The binder covers a mostly helical surface of a bacterial YdeI/OmpD-associated family protein, where arginines lie beside aromatic side chains and neighboring loops contribute lysine, histidine and methionine.

Target sequence: MSSDESDRSRLTRDIHAMPDDIRQALSTRGVMEAYRRRPPYQQNDYVGWITRAKLPATRARRLAQMLDELERGGIYMHMTWHGER

Starting minibinder, 87 residues: SELNDDEYEAAGIAARRFLHRVADRLAATGDVEAVRRMIREEVGKLTLAEAEIMERVFRNFARYNTELGETLLSVFREVFDAKKRSQ

In silico complex, binder last:
């Protein structure tokens, strides 16, 4: 059910399409299923955070962090997270 | 812009930690007024740019969460709207 009109937010980055480099990195690292099991808000947040990087080195660092957190499990943006299953 | 990548990242991390703190408090106690005070105090420390980052974090959480997330976002917006009017 699309409700763009019911969303009073003006922020265009609330839902982020996944760029090809991020998709490829998730697959190459073998963590795509781990990513898909995260709550949707975490998925959207990771992609938005990585894509908002202004410098290529920052983008690479953020991408690497997401991959490491997904591989290790139980971590979300440096916070312990217990909802994994 | 006013924030470079490192400042933006730090503000976002702080906002996420704060969100989880107030979400845990509200889930444990149901005390909306205590959470409102926590949000008012925290937002009072922020620039408008930092508060906009925090709103995005709260909205992202609420978009994919239920009644708890909607309550937190509603309270945050009341506080942020008052801040915008005062400055």
């Amino acid at each position: 059910m699309s409700s763009d009109e019911s969303d009073r937010s003006r922020l265009t980055r609330d839902i982020h399409a996944m760029p090809d480099d991020i998709r490829q990195a998730l697959s190459t690292r073998g963590v795509m299923e781990a990513y898909r099991r995260r709550p949707p808000y975490q998925q959207n947040d990771y992609v938005g955070w990585i894509t908002r990087a202004k410098l290529p080195a920052t983008r690479a660092r953020r991408l690497a962090q997401m991959l490491d957190e997904l591989e290790r499990g139980g971590i979300y943006m440096h916070m312990t997270w217990h909802g994994e299953r | 812009s006013e924030l470079n990548d490192d400042e933006y990242e730090a503000a976002g991390i702080a906002a996420r930690r704060f969100l989880h703190r107030v979400a845990d408090r509200l889930a444990a106690t149901g005390d909306v007024e205590a959470v409102r005070r926590m949000i008012r105090e925290e937002v009072g420390k922020l620039t408008l740019a930092e508060a906009e980052i925090m709103e995005r974090v709260f909205r992202n959480f609420a978009r994919y969460n239920t009644e708890l997330g909607e309550t937190l976002l509603s309270v945050f917006r009341e506080v942020f709207d008052a801040k915008k009017r005062s400055q």

The binder's first helix runs from the target's Lys54, Arg61 and Arg62, past Trp49, to the loop spanning Tyr76 to Met79. Its third helix rests against the target's Pro40, Tyr41 and Asn44. All structures and binding changes here come from computational assessment of predicted interfaces, not from measurement. Each candidate is made from, and compared with, the current lead, initially the starting design.

## Tyr8 to Arg

Mutating the binder's tyrosine 8 to arginine is predicted to weaken binding. The tyrosine, in the first helix, lies against the target's Arg52. The candidate cannot be placed reliably on the target, so its contacts are unknown, but repulsion between the arginines is a plausible cause.

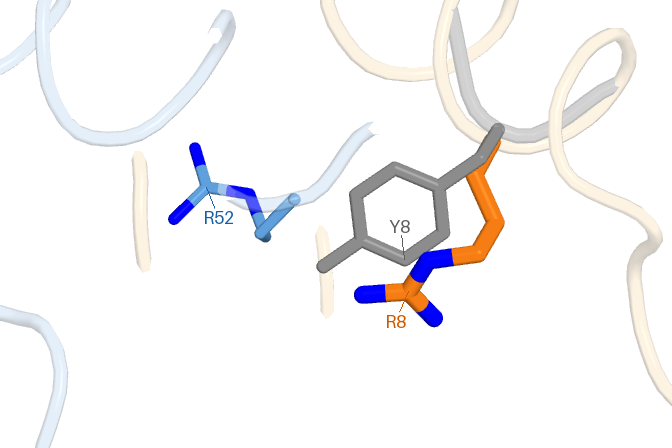
Tyrosine 8 (gray) to arginine (orange), overlaid on the earlier design's pose beside the target's Arg52 (blue). Dashes in these pictures mark polar contacts in a single prediction; some don't hold up in repeat predictions, and the text doesn't count them.

## His20 to Arg

With histidine 20 changed to arginine, predicted affinity decreases sharply. This first-helix histidine nestles against the target's Tyr76 and Met79. No dependable pose emerges for the candidate; a long, charged side chain may fit poorly where a compact ring sits.

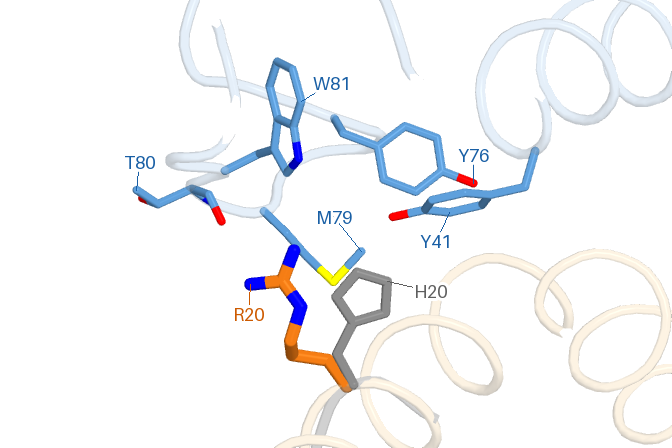
Histidine 20 to arginine, superimposed on the earlier pose near target residues Tyr41, Tyr76 and Met79.

## Glu9 to Gln

The candidate carrying glutamate 9 to glutamine is expected to be a much weaker binder. From the first helix, Glu9 touches the target's Trp49 and forms salt bridges with Arg61 and Arg62. The new arrangement is uncertain, but glutamine is similar in size and neutral, which points to the lost charge.

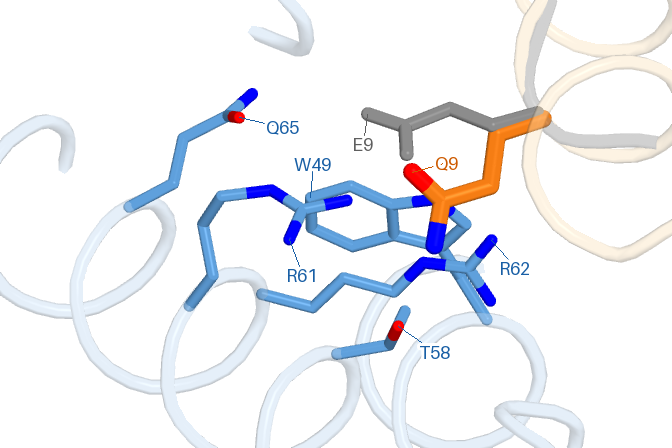
Glutamate 9 to glutamine, laid onto the earlier pose with the target's Trp49, Arg61 and Arg62.

## Asp5 to Ile

Changing aspartate 5 to isoleucine gives a candidate predicted to bind more weakly. Near the start of the first helix, Asp5 hydrogen bonds to the target backbone at Lys54 and Leu55. An isoleucine side chain cannot make such bonds, a likely explanation, although the candidate has no trustworthy pose.

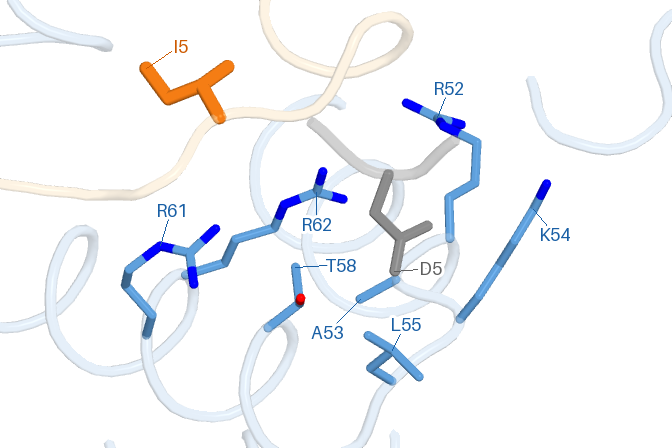
Aspartate 5 to isoleucine, overlaid on the earlier pose beside target residues Lys54, Leu55 and Thr58.

## Tyr8 to Glu

Mutating tyrosine 8 to glutamate is predicted to strengthen binding greatly. Where the ring simply rests on the target's Arg52, the carboxylate forms salt bridges with Arg52 and Arg62. Given the opposite result with arginine, charge complementarity is the natural inference. Elsewhere, the binder's Ser1 gains a backbone hydrogen bond to target Lys54, while its Ile13 and His20 meet target His78 and Tyr41, respectively. This candidate becomes the current lead.

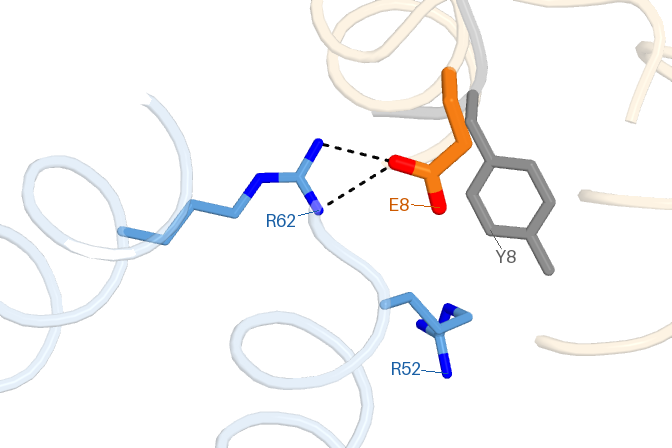
Tyrosine 8 to glutamate, with the target's Arg52 and Arg62.

## Glu8 to Leu and Arg63 to Met

When glutamate 8 to leucine is combined with arginine 63 to methionine, predicted affinity decreases steeply. In the current lead, Glu8 pairs with the target's arginines, and Arg63, in the third helix, with its Asp14. Neither neutral replacement keeps a lasting contact. The binder also shifts, and its Ser1 and Leu3 lose their backbone hydrogen bonds to target Lys54. The missing salt bridges probably matter, but the effect cannot be divided between the mutations.

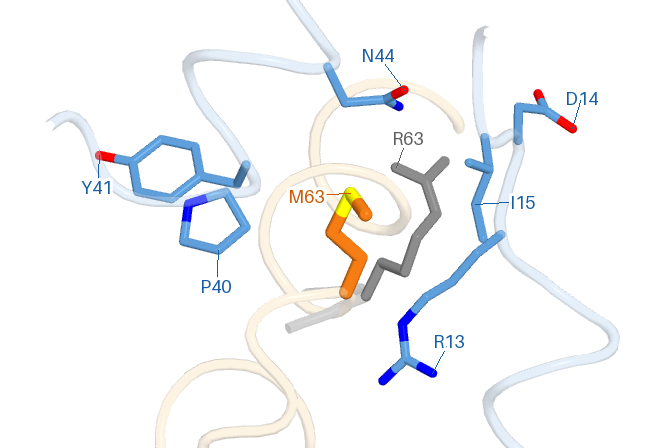
Arginine 63 to methionine, near target residues Asp14, Ile15 and Asn44.

## Ile13 to Phe

The candidate carrying isoleucine 13 to phenylalanine is expected to be a stronger binder. At this first-helix position, isoleucine reaches only the target's His78, whereas phenylalanine also lies against Trp49 and Met77. The broader ring appears to fill the space between these side chains more completely. Phe13 joins Glu8 in the current lead.

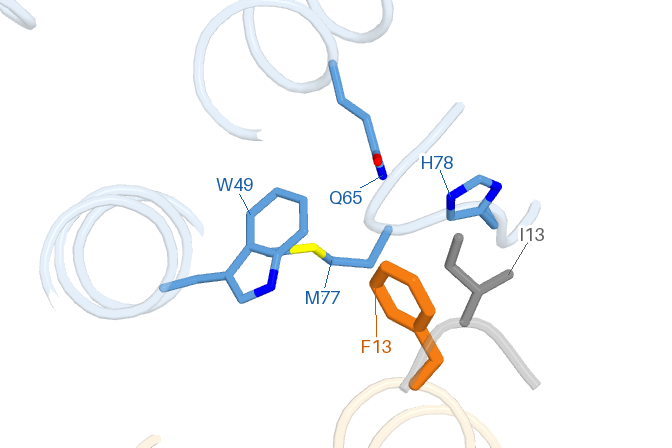
Isoleucine 13 to phenylalanine, among the target's Trp49, Met77 and His78.

## Arg59 to Trp

Changing arginine 59 to tryptophan leaves predicted affinity about the same. The third-helix arginine forms a salt bridge with the target's Asp14 and touches Arg10 and Leu11. Tryptophan instead contacts Leu11 and Thr12 and hydrogen bonds to the Leu11 backbone, while the binder's His20 loses a hydrogen bond to target Tyr41. Gains and losses may cancel, and Arg59 stays.

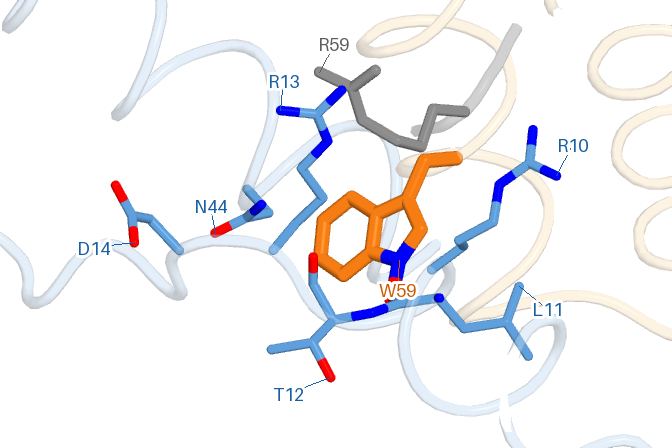
Arginine 59 to tryptophan, alongside target residues Arg10 through Asp14.

## Glu9 to Asp and Thr66 to Gly

Together, glutamate 9 to aspartate and threonine 66 to glycine give a candidate predicted to bind more tightly. The shorter acid gives up the salt bridge to target Arg61, keeps the one to Arg62, and adds a hydrogen bond to its contact with Trp49. Binder position 66, in a loop, has no persistent target contact in either form.

Elsewhere, the binder's Arg59 and Arg63 lose contact with target Arg10 and Ile15, respectively, and its Arg77 no longer sits near the like charge of Arg10. The new hydrogen bond or reduced repulsion could help, but neither mutation can be credited alone. Both pass into the current lead.

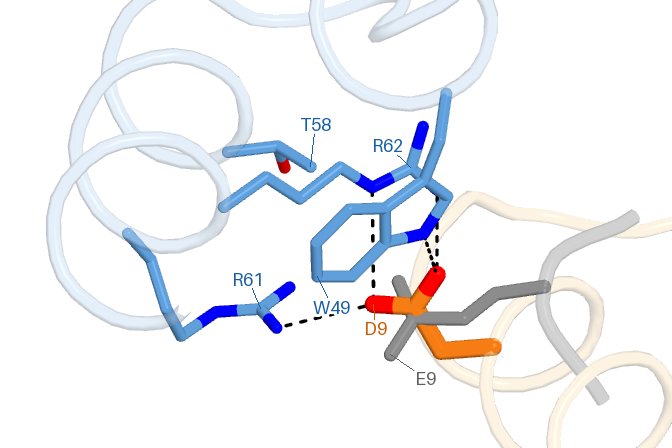
Glutamate 9 to aspartate, with the target's Trp49, Arg61 and Arg62.

## Asp9 to Val and Phe61 to Leu

Pairing aspartate 9 to valine with phenylalanine 61 to leucine is predicted to weaken binding severely. Valine cannot reproduce the acid's polar bonds to the target's Trp49 and Arg62, and leucine removes a third-helix ring that rests on target Tyr41. Either loss could contribute, and the modelled complex is too uncertain to show what replaces them.

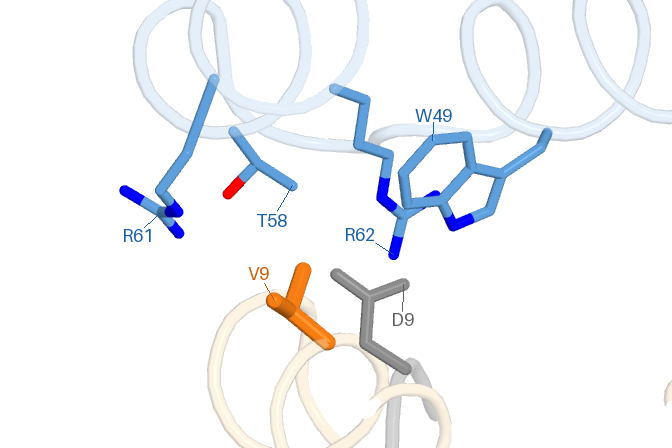
Aspartate 9 to valine, near target residues Trp49, Thr58 and Arg62.

## Arg63 to Trp

The candidate carrying arginine 63 to tryptophan is predicted to bind about as tightly as the current lead. By this stage Arg63 only grazes the target's Asn44, and tryptophan leans on target Arg13 instead. Trading one peripheral contact for another seems to matter little, and the mutation is not kept.

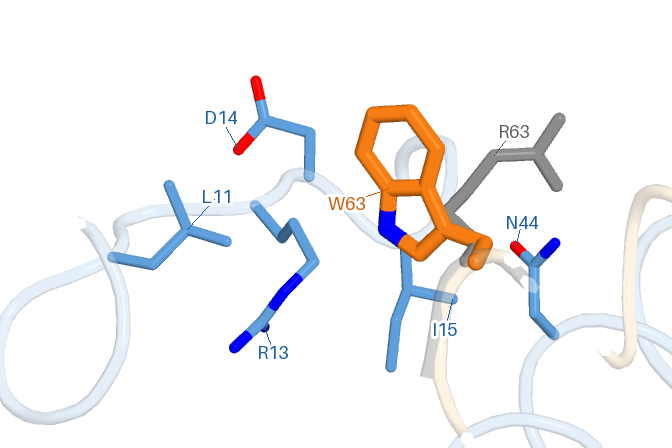
Arginine 63 to tryptophan, with the target's Arg13, Asp14 and Asn44.

## Asp5 to Lys and Arg16 to Ile

With aspartate 5 to lysine and arginine 16 to isoleucine, the candidate is expected to be a far weaker binder. Asp5 hydrogen bonds to the target's Thr58 and the backbone of Lys54 and Leu55. Arg16, also in the first helix, pairs with target Asp45 and touches Met77, though it lies near the like-charged Arg52. The candidate has no reliable placement. Lysine brings positive charge to a basic region and isoleucine cannot form a salt bridge, so both are plausible causes.

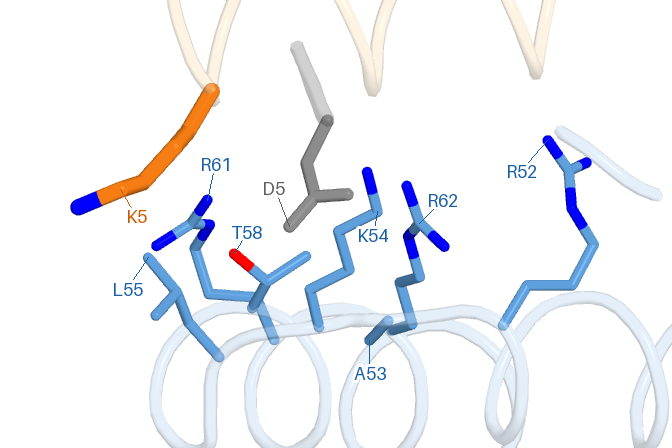
Aspartate 5 to lysine, beside target residues Lys54, Leu55 and Thr58.

## Tyr64 to Phe

Mutating tyrosine 64 to phenylalanine has essentially no effect on predicted affinity. Either ring, projecting from the third helix, covers the target's Pro40, Tyr41 and Asn44, and phenylalanine also reaches Ile15. The hydroxyl therefore appears dispensable. The current lead retains tyrosine.

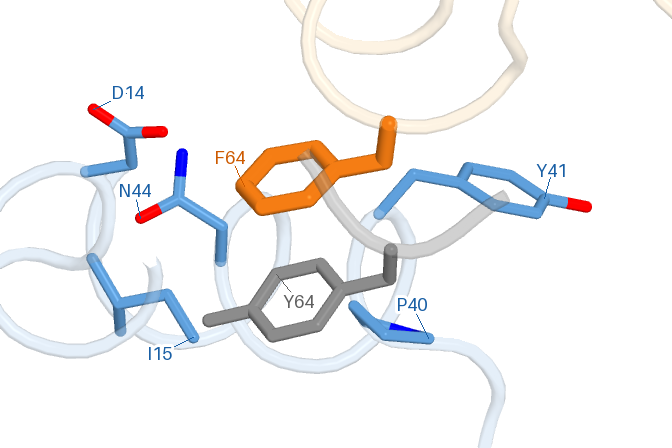
Tyrosine 64 to phenylalanine, with the target's Ile15, Pro40, Tyr41 and Asn44.

## Arg56 to Leu

Changing arginine 56 to leucine is predicted to leave binding much as it is. This third-helix arginine lies against the target's Arg52 despite their shared charge. Leucine preserves the contact and removes the charge, and the contacts do not explain why that brings no benefit. Arg56 stays.

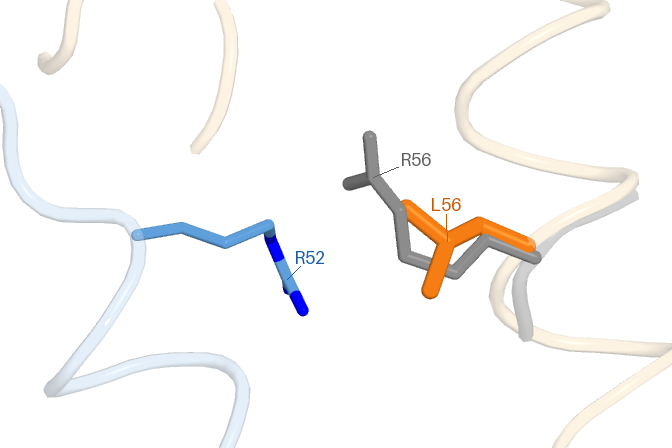
Arginine 56 to leucine, next to the target's Arg52.

## Asp9 to Ser

On mutation of aspartate 9 to serine, predicted affinity decreases greatly. Serine is small and can hydrogen bond, but it cannot replace the salt bridge to the target's Arg62. Although the pose is unresolved, the result echoes that of glutamine and suggests that polarity without charge is insufficient here.

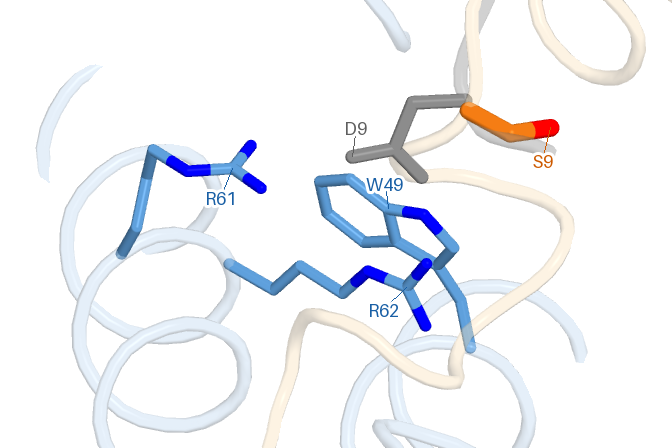
Aspartate 9 to serine, superimposed on the earlier pose with target residues Trp49, Arg61 and Arg62.

## Asp9 to Leu

The candidate carrying aspartate 9 to leucine is predicted to bind far more weakly. Leucine could in principle rest on the target's Trp49, but it offers neither a hydrogen bond to that ring nor a countercharge for Arg62. No convincing pose is found, and the missing carboxylate is again the likely reason.

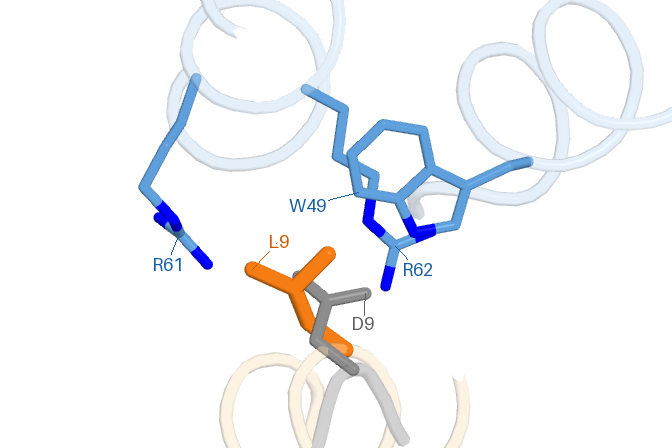
Aspartate 9 to leucine, with the target's Trp49, Arg61 and Arg62.

## The resulting design

The best design overall carries tyrosine 8 to glutamate, glutamate 9 to aspartate, isoleucine 13 to phenylalanine and threonine 66 to glycine. It is expected to be a much stronger binder than the start, and its interface is modelled with confidence.

Final sequence: SELNDDEEDAAGFAARRFLHRVADRLAATGDVEAVRRMIREEVGKLTLAEAEIMERVFRNFARYNGELGETLLSVFREVFDAKKRSQ

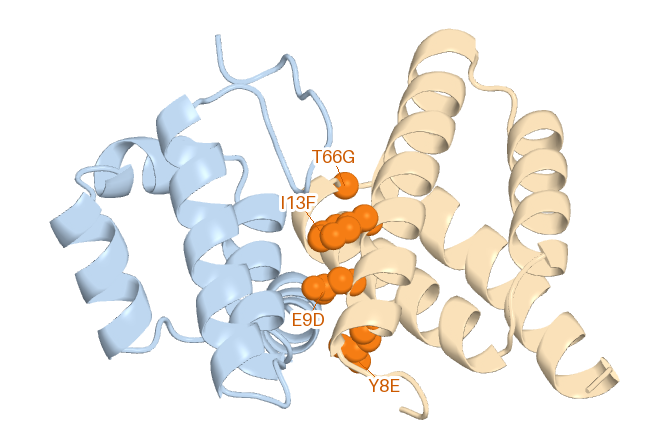
The whole final complex, with the target pale blue, the binder pale orange and side chains that differ from the start as orange spheres.

## What the target asks of a binder

The predictions favor an acidic start to the binder's first helix. Asp5 holds the target's Lys54 and Leu55 backbone, Asp6 pairs with Arg61, and Glu8 and Asp9 converge on Arg62 in the final model. Farther along, they favor rings: Phe13 against the target's Trp49, Met77 and His78, and His20 against Tyr41, Tyr76 and Met79. Between them, the binder's Arg16 supplies a countercharge for target Asp45, though its contribution is never isolated.

On the third helix, Asn60 hydrogen bonds to the target's Asn44 and Tyr41 backbone, while Phe61 and Tyr64 cover Tyr41. Binder positions 56, 59, 63 and 64 each tolerate the single mutation tried, without gain. The predictions disfavor arginine at position 8 or 20, loss of the hydrogen-bonding aspartate at position 5 and, most consistently, an uncharged side chain at position 9.